The target is a hemerythrin-like domain-containing protein from an unclassified Mycobacterium, and the sequence shown may be just one domain of it.

Target sequence: MPTDAFDMAIAHRAFRNGLHDAPLLVRSVVAGDTARSAVVGAHLEFIVAALHHHHAAEDDLIWPKLHARAPASAEDITRMEQAHHGIAEADARVMSVLASWVTSADPWLAQQLVEALEDLSTRVNQHLADEEQNIVPLINQHITPEEWQKCVARGAEFISRKNLRLGLVLSGLVLDASSPDEARRLLSIVPLPQRILIQLFARRTFARYQANLHPIAV

Starting binder sequence: SDELMEEFKKELEELEKQGLDEDKLIVIVWDDLKEFIKQNGDDKEAFLKFARKAKKLVRELMRRNE

Here is the predicted structure of the unmutated complex.
């Protein structure tokens, strides 16, 4: 049976949505409101960490196999690796400005943070589209279902003993980006311990997280 | 099945109205689930057994806690 990496595009939707909303959240913080900048800052740290975890699974488990099995596509694979490095650099710039902004909620620092987030979002959107167009076909052709399952399991390890709440929030973000059929299909490939936790808690944990992130929801 | 999971979700909502600490519950369920899988495997039957056990455990821990 050939691999069907249908789950990649679903996970990508969640990251696009999170990064799209990030500048809006920063702009919504009233100047000097450090209670709000702390909440938004923790959210941005979470998004960056989740994105890094997603990329690390690909870097560790997928790119080396594609290099070995699809040498004619080496330029595409190298371009993915370079994009992950560029995104990591953009992440670092976001985190540097964020550290200063969180302590003061200064409007000039907020503008610098928005610009860094917009650059990150542009880089990530381009990279994710490139993966979907040029790499998913290579994954489906060259990575076995068992190997892909290990990559899925590595991604699910974001839900871990030390990171249970934010792991469930990420799962809720992915489910929110999914149709009911997509959500059911996605859950069917998640390892059992994470799958049960997601089914029991993810939507509720995500809803509470969202309520705290947007305290006067409309 | 989906029915068993929906029953458990409804129980969780009811217990939350009584002041359930959700973060603590998540940790307890995770720890019990990991231990359960070590002993019983991770197939479909294990999933169903765990869902039933987790519902009982949550109610018991809530009562012990207050």

Every structure and every binding effect described here comes from computation, not from an experiment.

## Mutant 1: L12Q with D31Y

Would you keep the L12Q and D31Y variant or drop it?

Result: Drop it; predicted binding suffers badly.

In the template, the binder's Leu12 (helix 1) rests against the target's Phe201, while its Asp31 (helix 2) forms a salt bridge with the target's Arg161. With both mutations in place, the model finds no dependable placement for either new side chain. Gln12 puts a polar group where a greasy one met an aromatic ring, and Tyr31 gives up a negative charge facing an arginine. Either could plausibly hurt, but the pair was only tested together, so the blame can't be divided. The template stays as it was.

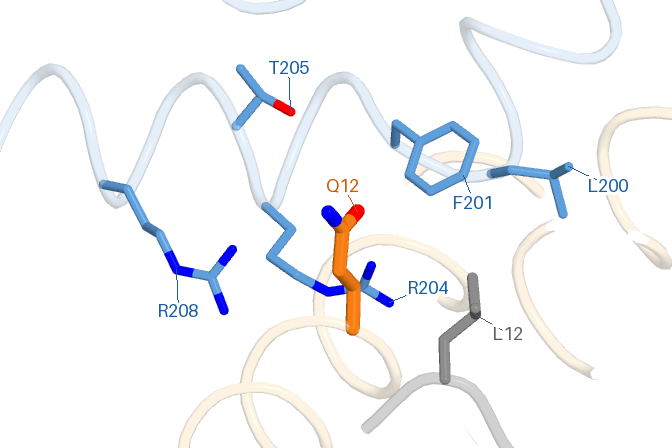
L12Q laid onto the earlier design's pose, with the old side chain gray, the new one orange and the target's Leu200, Phe201, Arg204, Thr205 and Arg208 blue. Throughout, dashed lines are the polar contacts of just the one model drawn; only those that persist from model to model count as bonds in the text.

## Mutant 2: K9Q

K9Q: keep or toss, binding-wise?

Result: Either. Predicted binding is about the same.

Lys9 sits on helix 1, where its side chain hydrogen-bonds to the backbone of the target's Gln199. Gln9 does the same and also reaches the backbone of Leu200. Nearby, the binder's Leu12 gains a hydrogen bond from its own backbone to the target's Arg204. Both side chains are long and polar, which probably explains why one can stand in for the other. The template keeps Lys9.

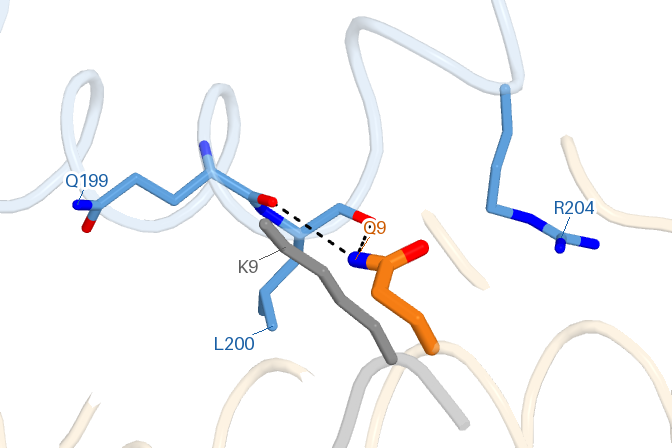
K9Q, shown with the target's Gln199, Leu200 and Arg204.

## Mutant 3: I37L

Before I put I37L on the order sheet, tell me: does it hurt predicted binding to the target?

Result: No, it's essentially neutral.

Ile37 lies on helix 2 and packs against the target's Leu192 and Pro193. Leu37 packs against the same two residues. The side chains are equally large and equally greasy, so a similar prediction is no surprise. The template keeps Ile37.

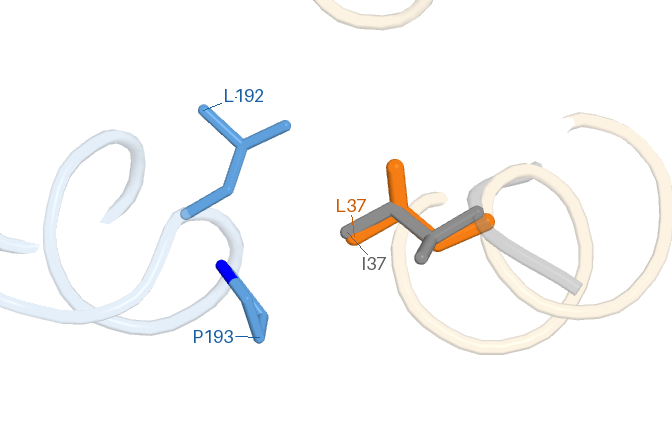
I37L, shown with the target's Leu192 and Pro193.

## Mutant 4: M62Q

Does M62Q weaken the predicted interaction between the binder and the target?

Result: No, the interaction is predicted to tighten.

Residue 62 is on helix 3, and neither Met62 nor Gln62 holds a steady contact with the target. The contacts therefore don't explain the gain. One possibility is that a polar side chain simply suits this spot better than a greasy one. M62Q joins the template.

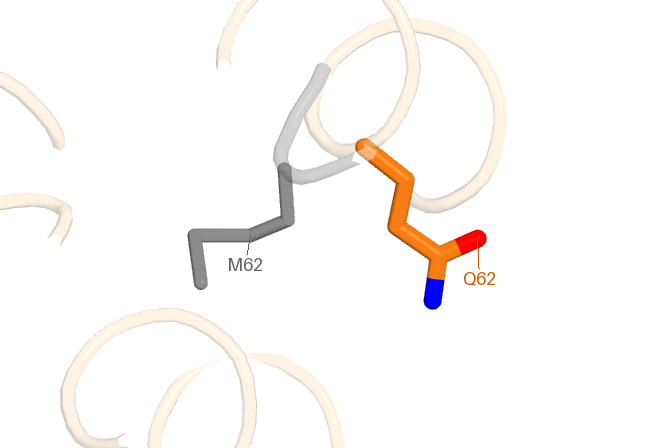
M62Q, with no target residue close enough to be drawn.

## Mutant 5: V29T

Suppose V29T were present. Would this binder be predicted to become a poorer binder of the target?

Result: Yes, a much poorer one.

Val29, on helix 2, packs against the target's Leu197 and Phe201. Threonine is close to valine in size but carries a hydroxyl, and with it the model no longer settles on a trustworthy pose. The likely problem is polarity: a hydroxyl is a poor partner for a leucine and a phenylalanine. The template keeps Val29.

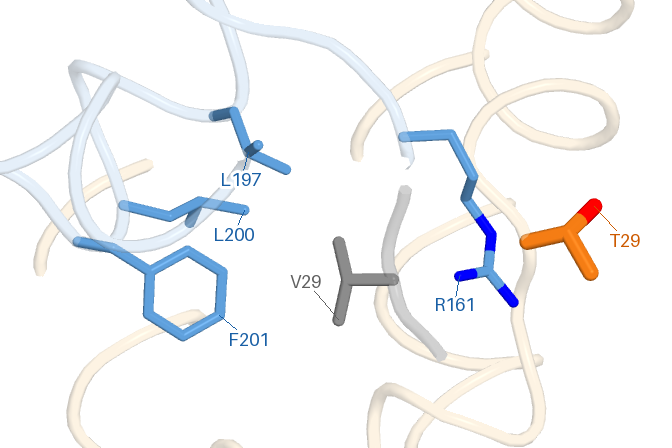
V29T laid onto the earlier design's pose, with the target's Arg161, Leu197, Leu200 and Phe201.

## Mutant 6: K9Y

State how the K9Y substitution alters the predicted interaction between the binder and the target.

Result: The interaction is predicted to be greatly diminished.

This is the second mutation tried at position 9. In the current template Lys9 makes only slight contact with the target's Gln199 and Leu200. Tyr9 hydrogen-bonds to the backbone of Gln199, yet its neighbors rearrange: the binder's Glu13 loses its salt bridge with the target's Arg204, and Leu12 moves off Leu200 and onto Arg204. Phe8 and Ile26 pick up new contacts with Phe201 and Leu197, which evidently don't compensate. Since glutamine was tolerated here, the bulk of the aromatic ring is the likelier culprit. The template keeps Lys9.

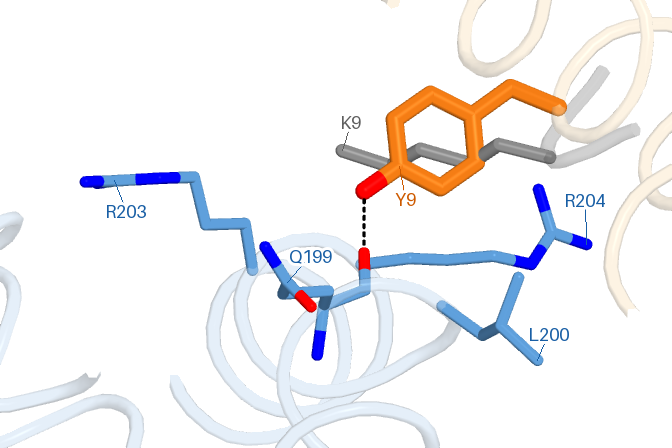
K9Y, with the old binder laid onto the new pose and the target's Gln199, Leu200, Arg203 and Arg204 drawn.

## Mutant 7: M5L with I37L

Would you keep the M5L and I37L variant or drop it?

Result: Keep it; predicted binding improves.

Met5, on helix 1, packs against the target's Ile196 and Leu200; Leu5 packs against Gln199 and Leu200 instead. Leu37 touches Leu192 and Pro193, just as Ile37 did. The binder's Glu13 loses its salt bridge with Arg204, so the gain comes despite a lost contact. I37L was neutral alone in an earlier template, which hints that M5L matters more, but M5L was never tested by itself. Both mutations enter the template.

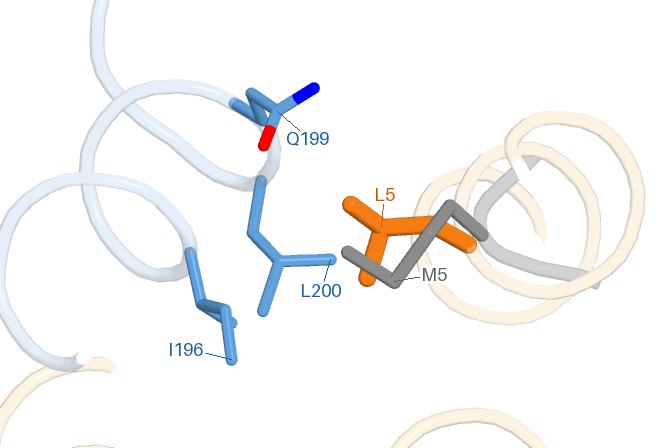
M5L, shown with the target's Ile196, Gln199 and Leu200.

## Mutant 8: L5F

L5F: keep or toss, binding-wise?

Result: Toss; predicted binding worsens.

The newly installed Leu5 packs against the target's Gln199 and Leu200. Phe5 keeps Leu200 but trades Gln199 for Ile196. That is a small change in contacts for a clear drop, so they explain little. The larger ring may simply fit less comfortably. The template keeps Leu5.

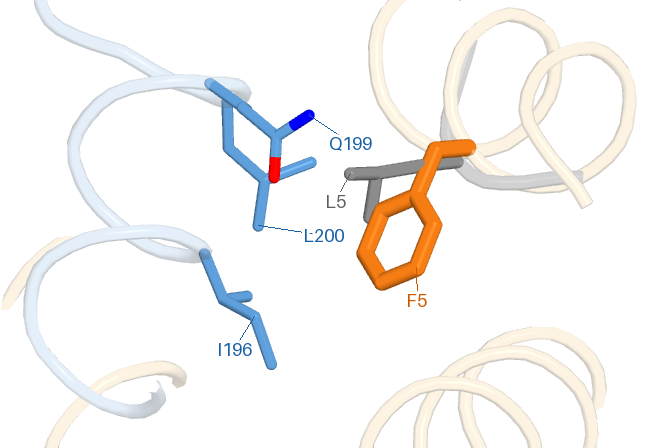
L5F, shown with the target's Ile196, Gln199 and Leu200.

## Mutant 9: D43F

Before I put D43F on the order sheet, tell me: does it hurt predicted binding to the target?

Result: Yes, predicted binding suffers badly.

Asp43 is in the loop between helices 2 and 3, with only a light touch on the target's Leu192. Phe43 does find a greasy partner in Ile196, but the binder's Phe47 loses its own contact with that residue. Elsewhere, Glu13 comes away from Arg204 and Asp31 from Arg161. The bulky newcomer appears to displace more than it adds. The template keeps Asp43.

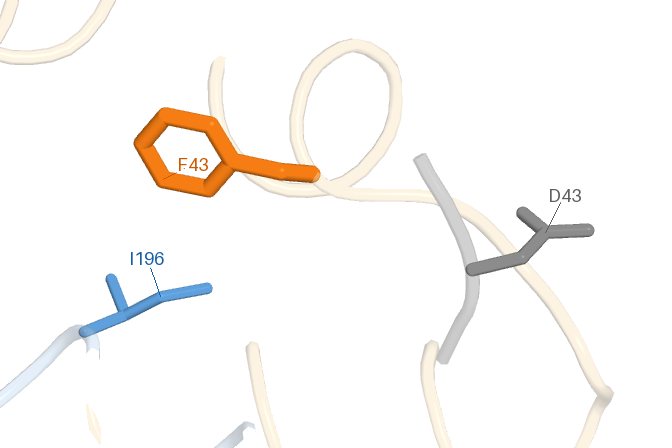
D43F, with the old binder laid onto the new pose and the target's Ile196 drawn.

## Mutant 10: W30Y

Does W30Y weaken the predicted interaction between the binder and the target?

Result: Yes, it is predicted to weaken the interaction.

Trp30, on helix 2, spreads across the target's Arg161, Leu164, Pro193, Gln194 and Leu197. Tyr30 keeps Arg161, Leu164 and Leu197 but loses Pro193 and Gln194. The binder's Lys34 picks up Pro193, while Leu25 loses Phe201. Tyrosine is aromatic too, so the likely shortfall is size: the smaller ring covers less of the target. The template keeps Trp30.

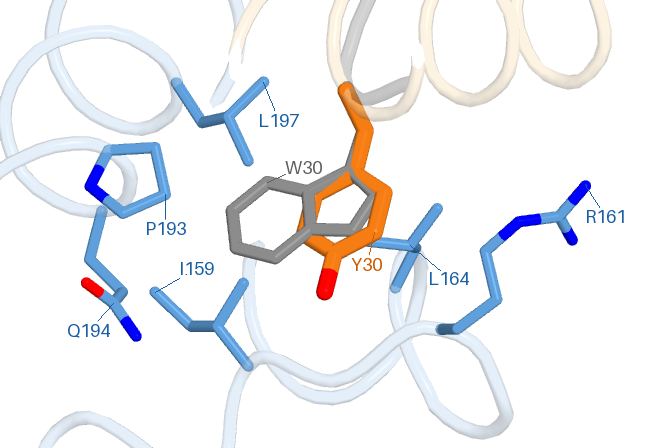
W30Y, shown with the target's Ile159, Arg161, Leu164, Pro193, Gln194 and Leu197.

## Mutant 11: E22L

Suppose E22L were present. Would this binder be predicted to become a poorer binder of the target?

Result: Yes, a much poorer one.

Glu22, on helix 2, forms a salt bridge with the target's Arg204 and a hydrogen bond with Thr205. Leucine can make neither, and the model can't place it with any confidence. Losing the negative charge opposite an arginine is the probable cause. The template keeps Glu22.

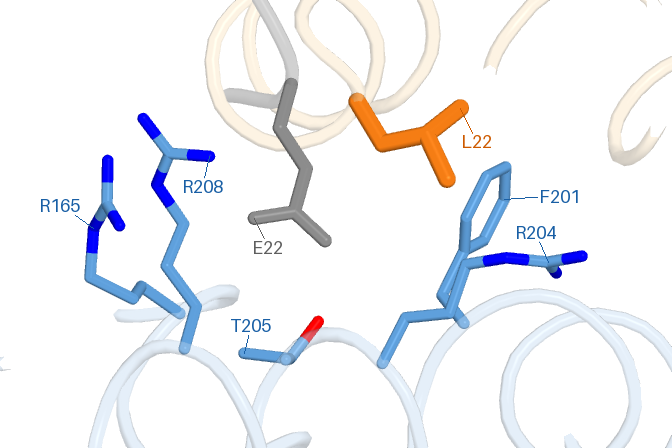
E22L, shown with the target's Arg165, Phe201, Arg204, Thr205 and Arg208.

## Mutant 12: D23N

State how the D23N substitution alters the predicted interaction between the binder and the target.

Result: The interaction is predicted to be greatly diminished.

Asp23 neighbors Glu22 on helix 2 and lies near the target's Arg165, touching it only lightly in this template. Asn23 actually packs closer to Arg165, and the binder's Ile26 joins it there, but Trp30 and Asp31 both lose Arg161. Asparagine is nearly the same size as aspartate yet uncharged, so the missing negative charge beside an arginine is the likely reason. The template keeps Asp23.

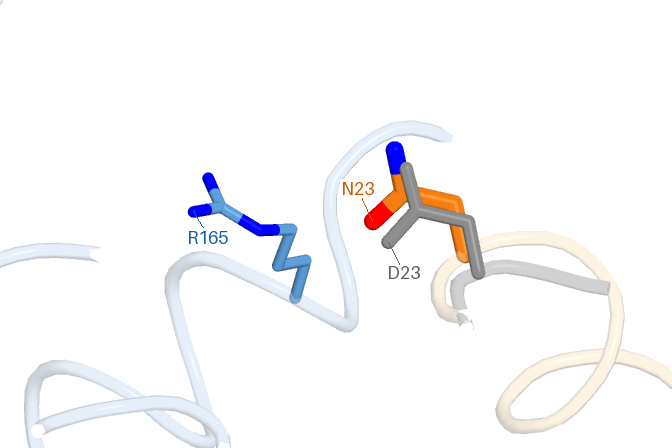
D23N, shown with the target's Arg165.

## Mutant 13: I26V

Would you keep the I26V variant or drop it?

Result: Drop it; predicted binding suffers.

Ile26, on helix 2, packs against the target's Leu164, Leu168 and Phe201. Val26 holds all three and adds Leu197, and the binder's Lys34 gains Pro193. Going by contacts alone, you wouldn't expect a loss. Valine is slightly smaller, so it may fill the space less fully, but that is only a guess. The template keeps Ile26.

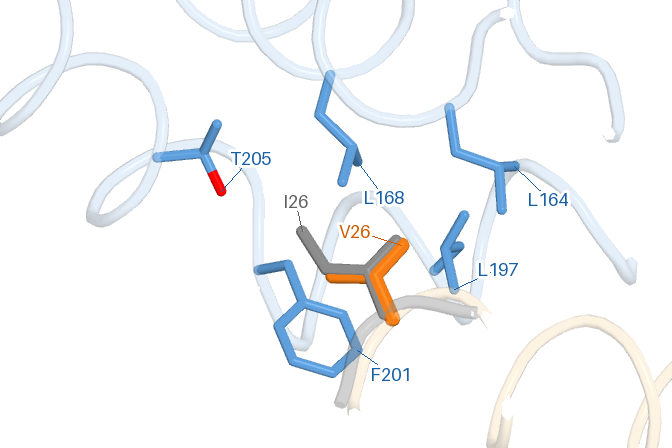
I26V, shown with the target's Leu164, Leu168, Leu197, Phe201 and Thr205.

## Mutant 14: E16K

E16K: keep or toss, binding-wise?

Result: Toss; predicted binding worsens sharply.

Glu16, on helix 1, forms salt bridges with the target's Arg204 and Arg208. Lys16 reverses the charge, and the model loses any reliable pose. Setting a positive side chain before two arginines should cause repulsion, which is the simplest explanation. The template keeps Glu16.

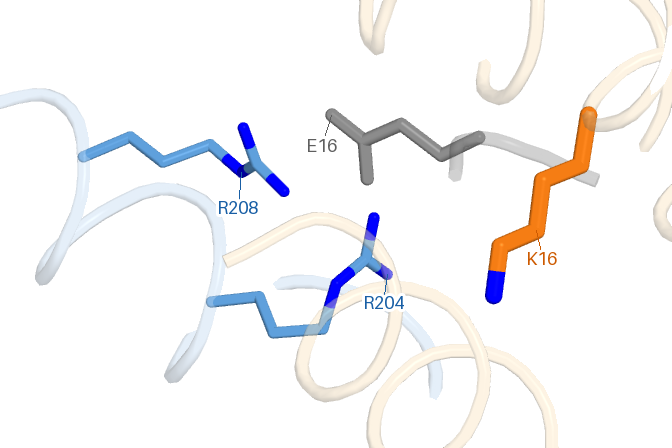
E16K laid onto the earlier design's pose, with the target's Arg204 and Arg208.

## Mutant 15: D2F

Before I put D2F on the order sheet, tell me: does it hurt predicted binding to the target?

Result: Yes, predicted binding suffers badly.

Asp2 sits near the start of helix 1 and only grazes the target's Gln199. Phe2 has no dependable position in the model. So little contact was at stake that the old interface can't account for so large a drop. A big greasy side chain seems unwelcome here, but the reason stays open. The template keeps Asp2.

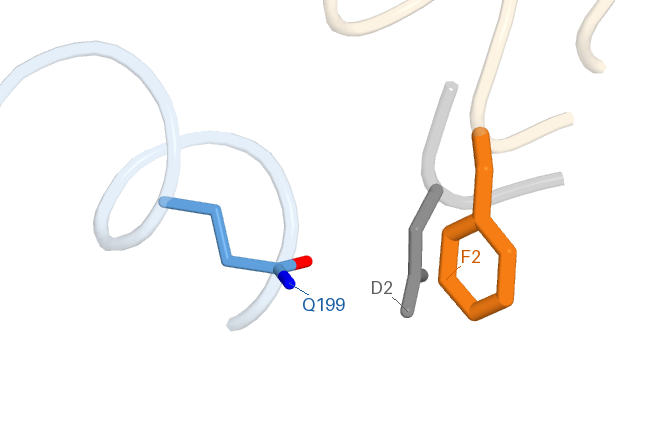
D2F, shown with the target's Gln199.

## Mutant 16: E16T

Does E16T weaken the predicted interaction between the binder and the target?

Result: No, the interaction is predicted to be essentially unaffected.

Thr16 gives up Glu16's salt bridges with the target's Arg204 and Arg208, keeping only a faint touch on Arg204. Meanwhile the binder's Lys34 gains contact with Pro193. Set beside E16K, this suggests that the salt bridges are dispensable at position 16, whereas a positive charge is not tolerated. The template keeps Glu16.

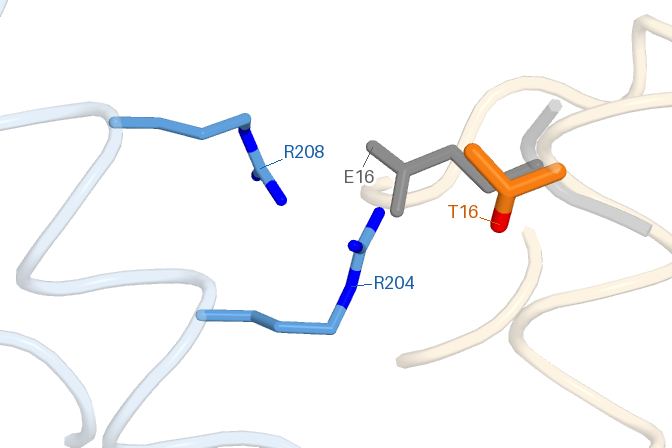
E16T, shown with the target's Arg204 and Arg208.

## Mutant 17: L25E with F47Y

Suppose L25E and F47Y were present. Would this binder be predicted to become a poorer binder of the target?

Result: Yes, a much poorer one.

Leu25, on helix 2, packs against the target's Phe201, and Phe47, on helix 3, packs against Leu192 and Ile196. Neither replacement has a trustworthy position in the model. Glu25 would set a charge against an aromatic ring, and Tyr47 would bring a hydroxyl to a greasy patch. The first looks the more drastic change, but the two were never separated. The template keeps Leu25 and Phe47.

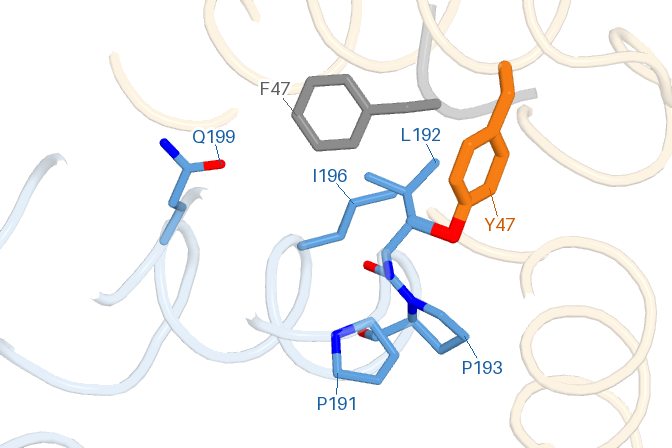
F47Y, shown with the target's Pro191, Leu192, Pro193, Ile196 and Gln199.

## Mutant 18: V27E

State how the V27E substitution alters the predicted interaction between the binder and the target.

Result: The interaction is predicted to be enhanced.

Val27, on helix 2, only brushes the target's Arg161 and Leu164, and Glu27 has no steady contact at all. The whole binder shifts, however. On helix 3, Phe47 gains Pro193, Leu48 gains Leu192 and Ala51 gains Ile196; on helix 1, Phe8, Lys9 and Leu12 all let go of Leu200. Little greasy contact was lost at position 27 itself, so a charged side chain may be easily accommodated there, but the contacts don't show why the binder moves. V27E joins the template.

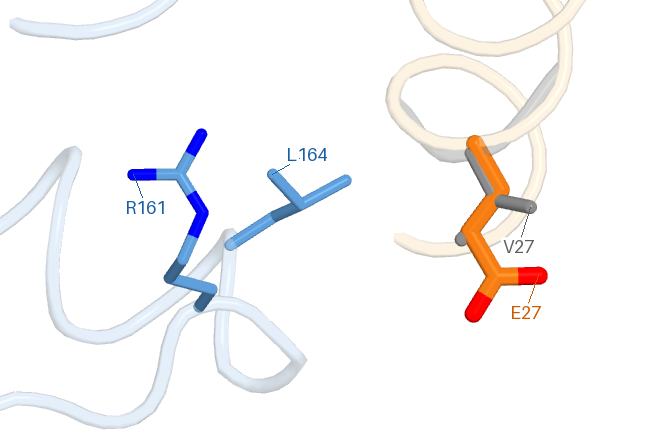
V27E, shown with the target's Arg161 and Leu164.

## The final design

The best design overall is this last template, carrying M5L, V27E, I37L and M62Q. It is predicted to bind far better than the starting design.

Final binder sequence: SDELLEEFKKELEELEKQGLDEDKLIEIVWDDLKEFLKQNGDDKEAFLKFARKAKKLVRELQRRNE

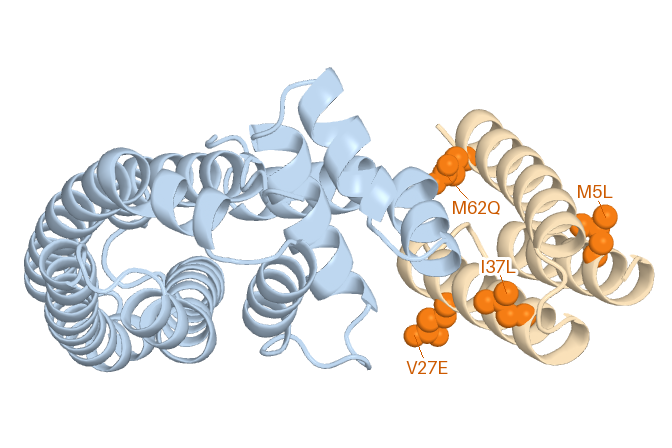
The whole final complex, with the target pale blue, the binder pale orange, and the side chains that differ from the start as orange spheres.

## What this target wants from a binder

The predictions favor a binder that presents a greasy face flanked by negative charge. The target offers Leu164, Leu168, Leu192, Pro193, Ile196, Leu197, Leu200 and Phe201, with Arg165, Arg204 and Arg208 close by.

Helix 2 carries much of the modelled interface. Position 26 favors isoleucine over valine, 29 favors valine over threonine, and 30 favors the full width of tryptophan over tyrosine. Position 37 accepts isoleucine or leucine. Positions 22 and 23 call for acids: replacing Glu22 with leucine or Asp23 with asparagine is predicted to be very costly. Leu25 and, on helix 3, Phe47 fit the greasy pattern, but were only challenged together.

Helix 1 needs more caution, because it has no listed contacts in the final model and its lessons come from earlier poses. There, position 5 favors leucine over phenylalanine, position 9 accepts lysine or glutamine but not tyrosine, and position 16 accepts glutamate or threonine but not lysine.

Not every gain comes from a new contact at the mutated site. Gln62 and Glu27 both improved the prediction without a steady contact of their own when introduced, although Gln62 does pack against Arg204 in the final model.

What to avoid, then, is polarity against the greasy patch, positive charge facing the arginines, and bulky aromatics at positions 2, 9 and 43, where each one tried was predicted to cost a great deal.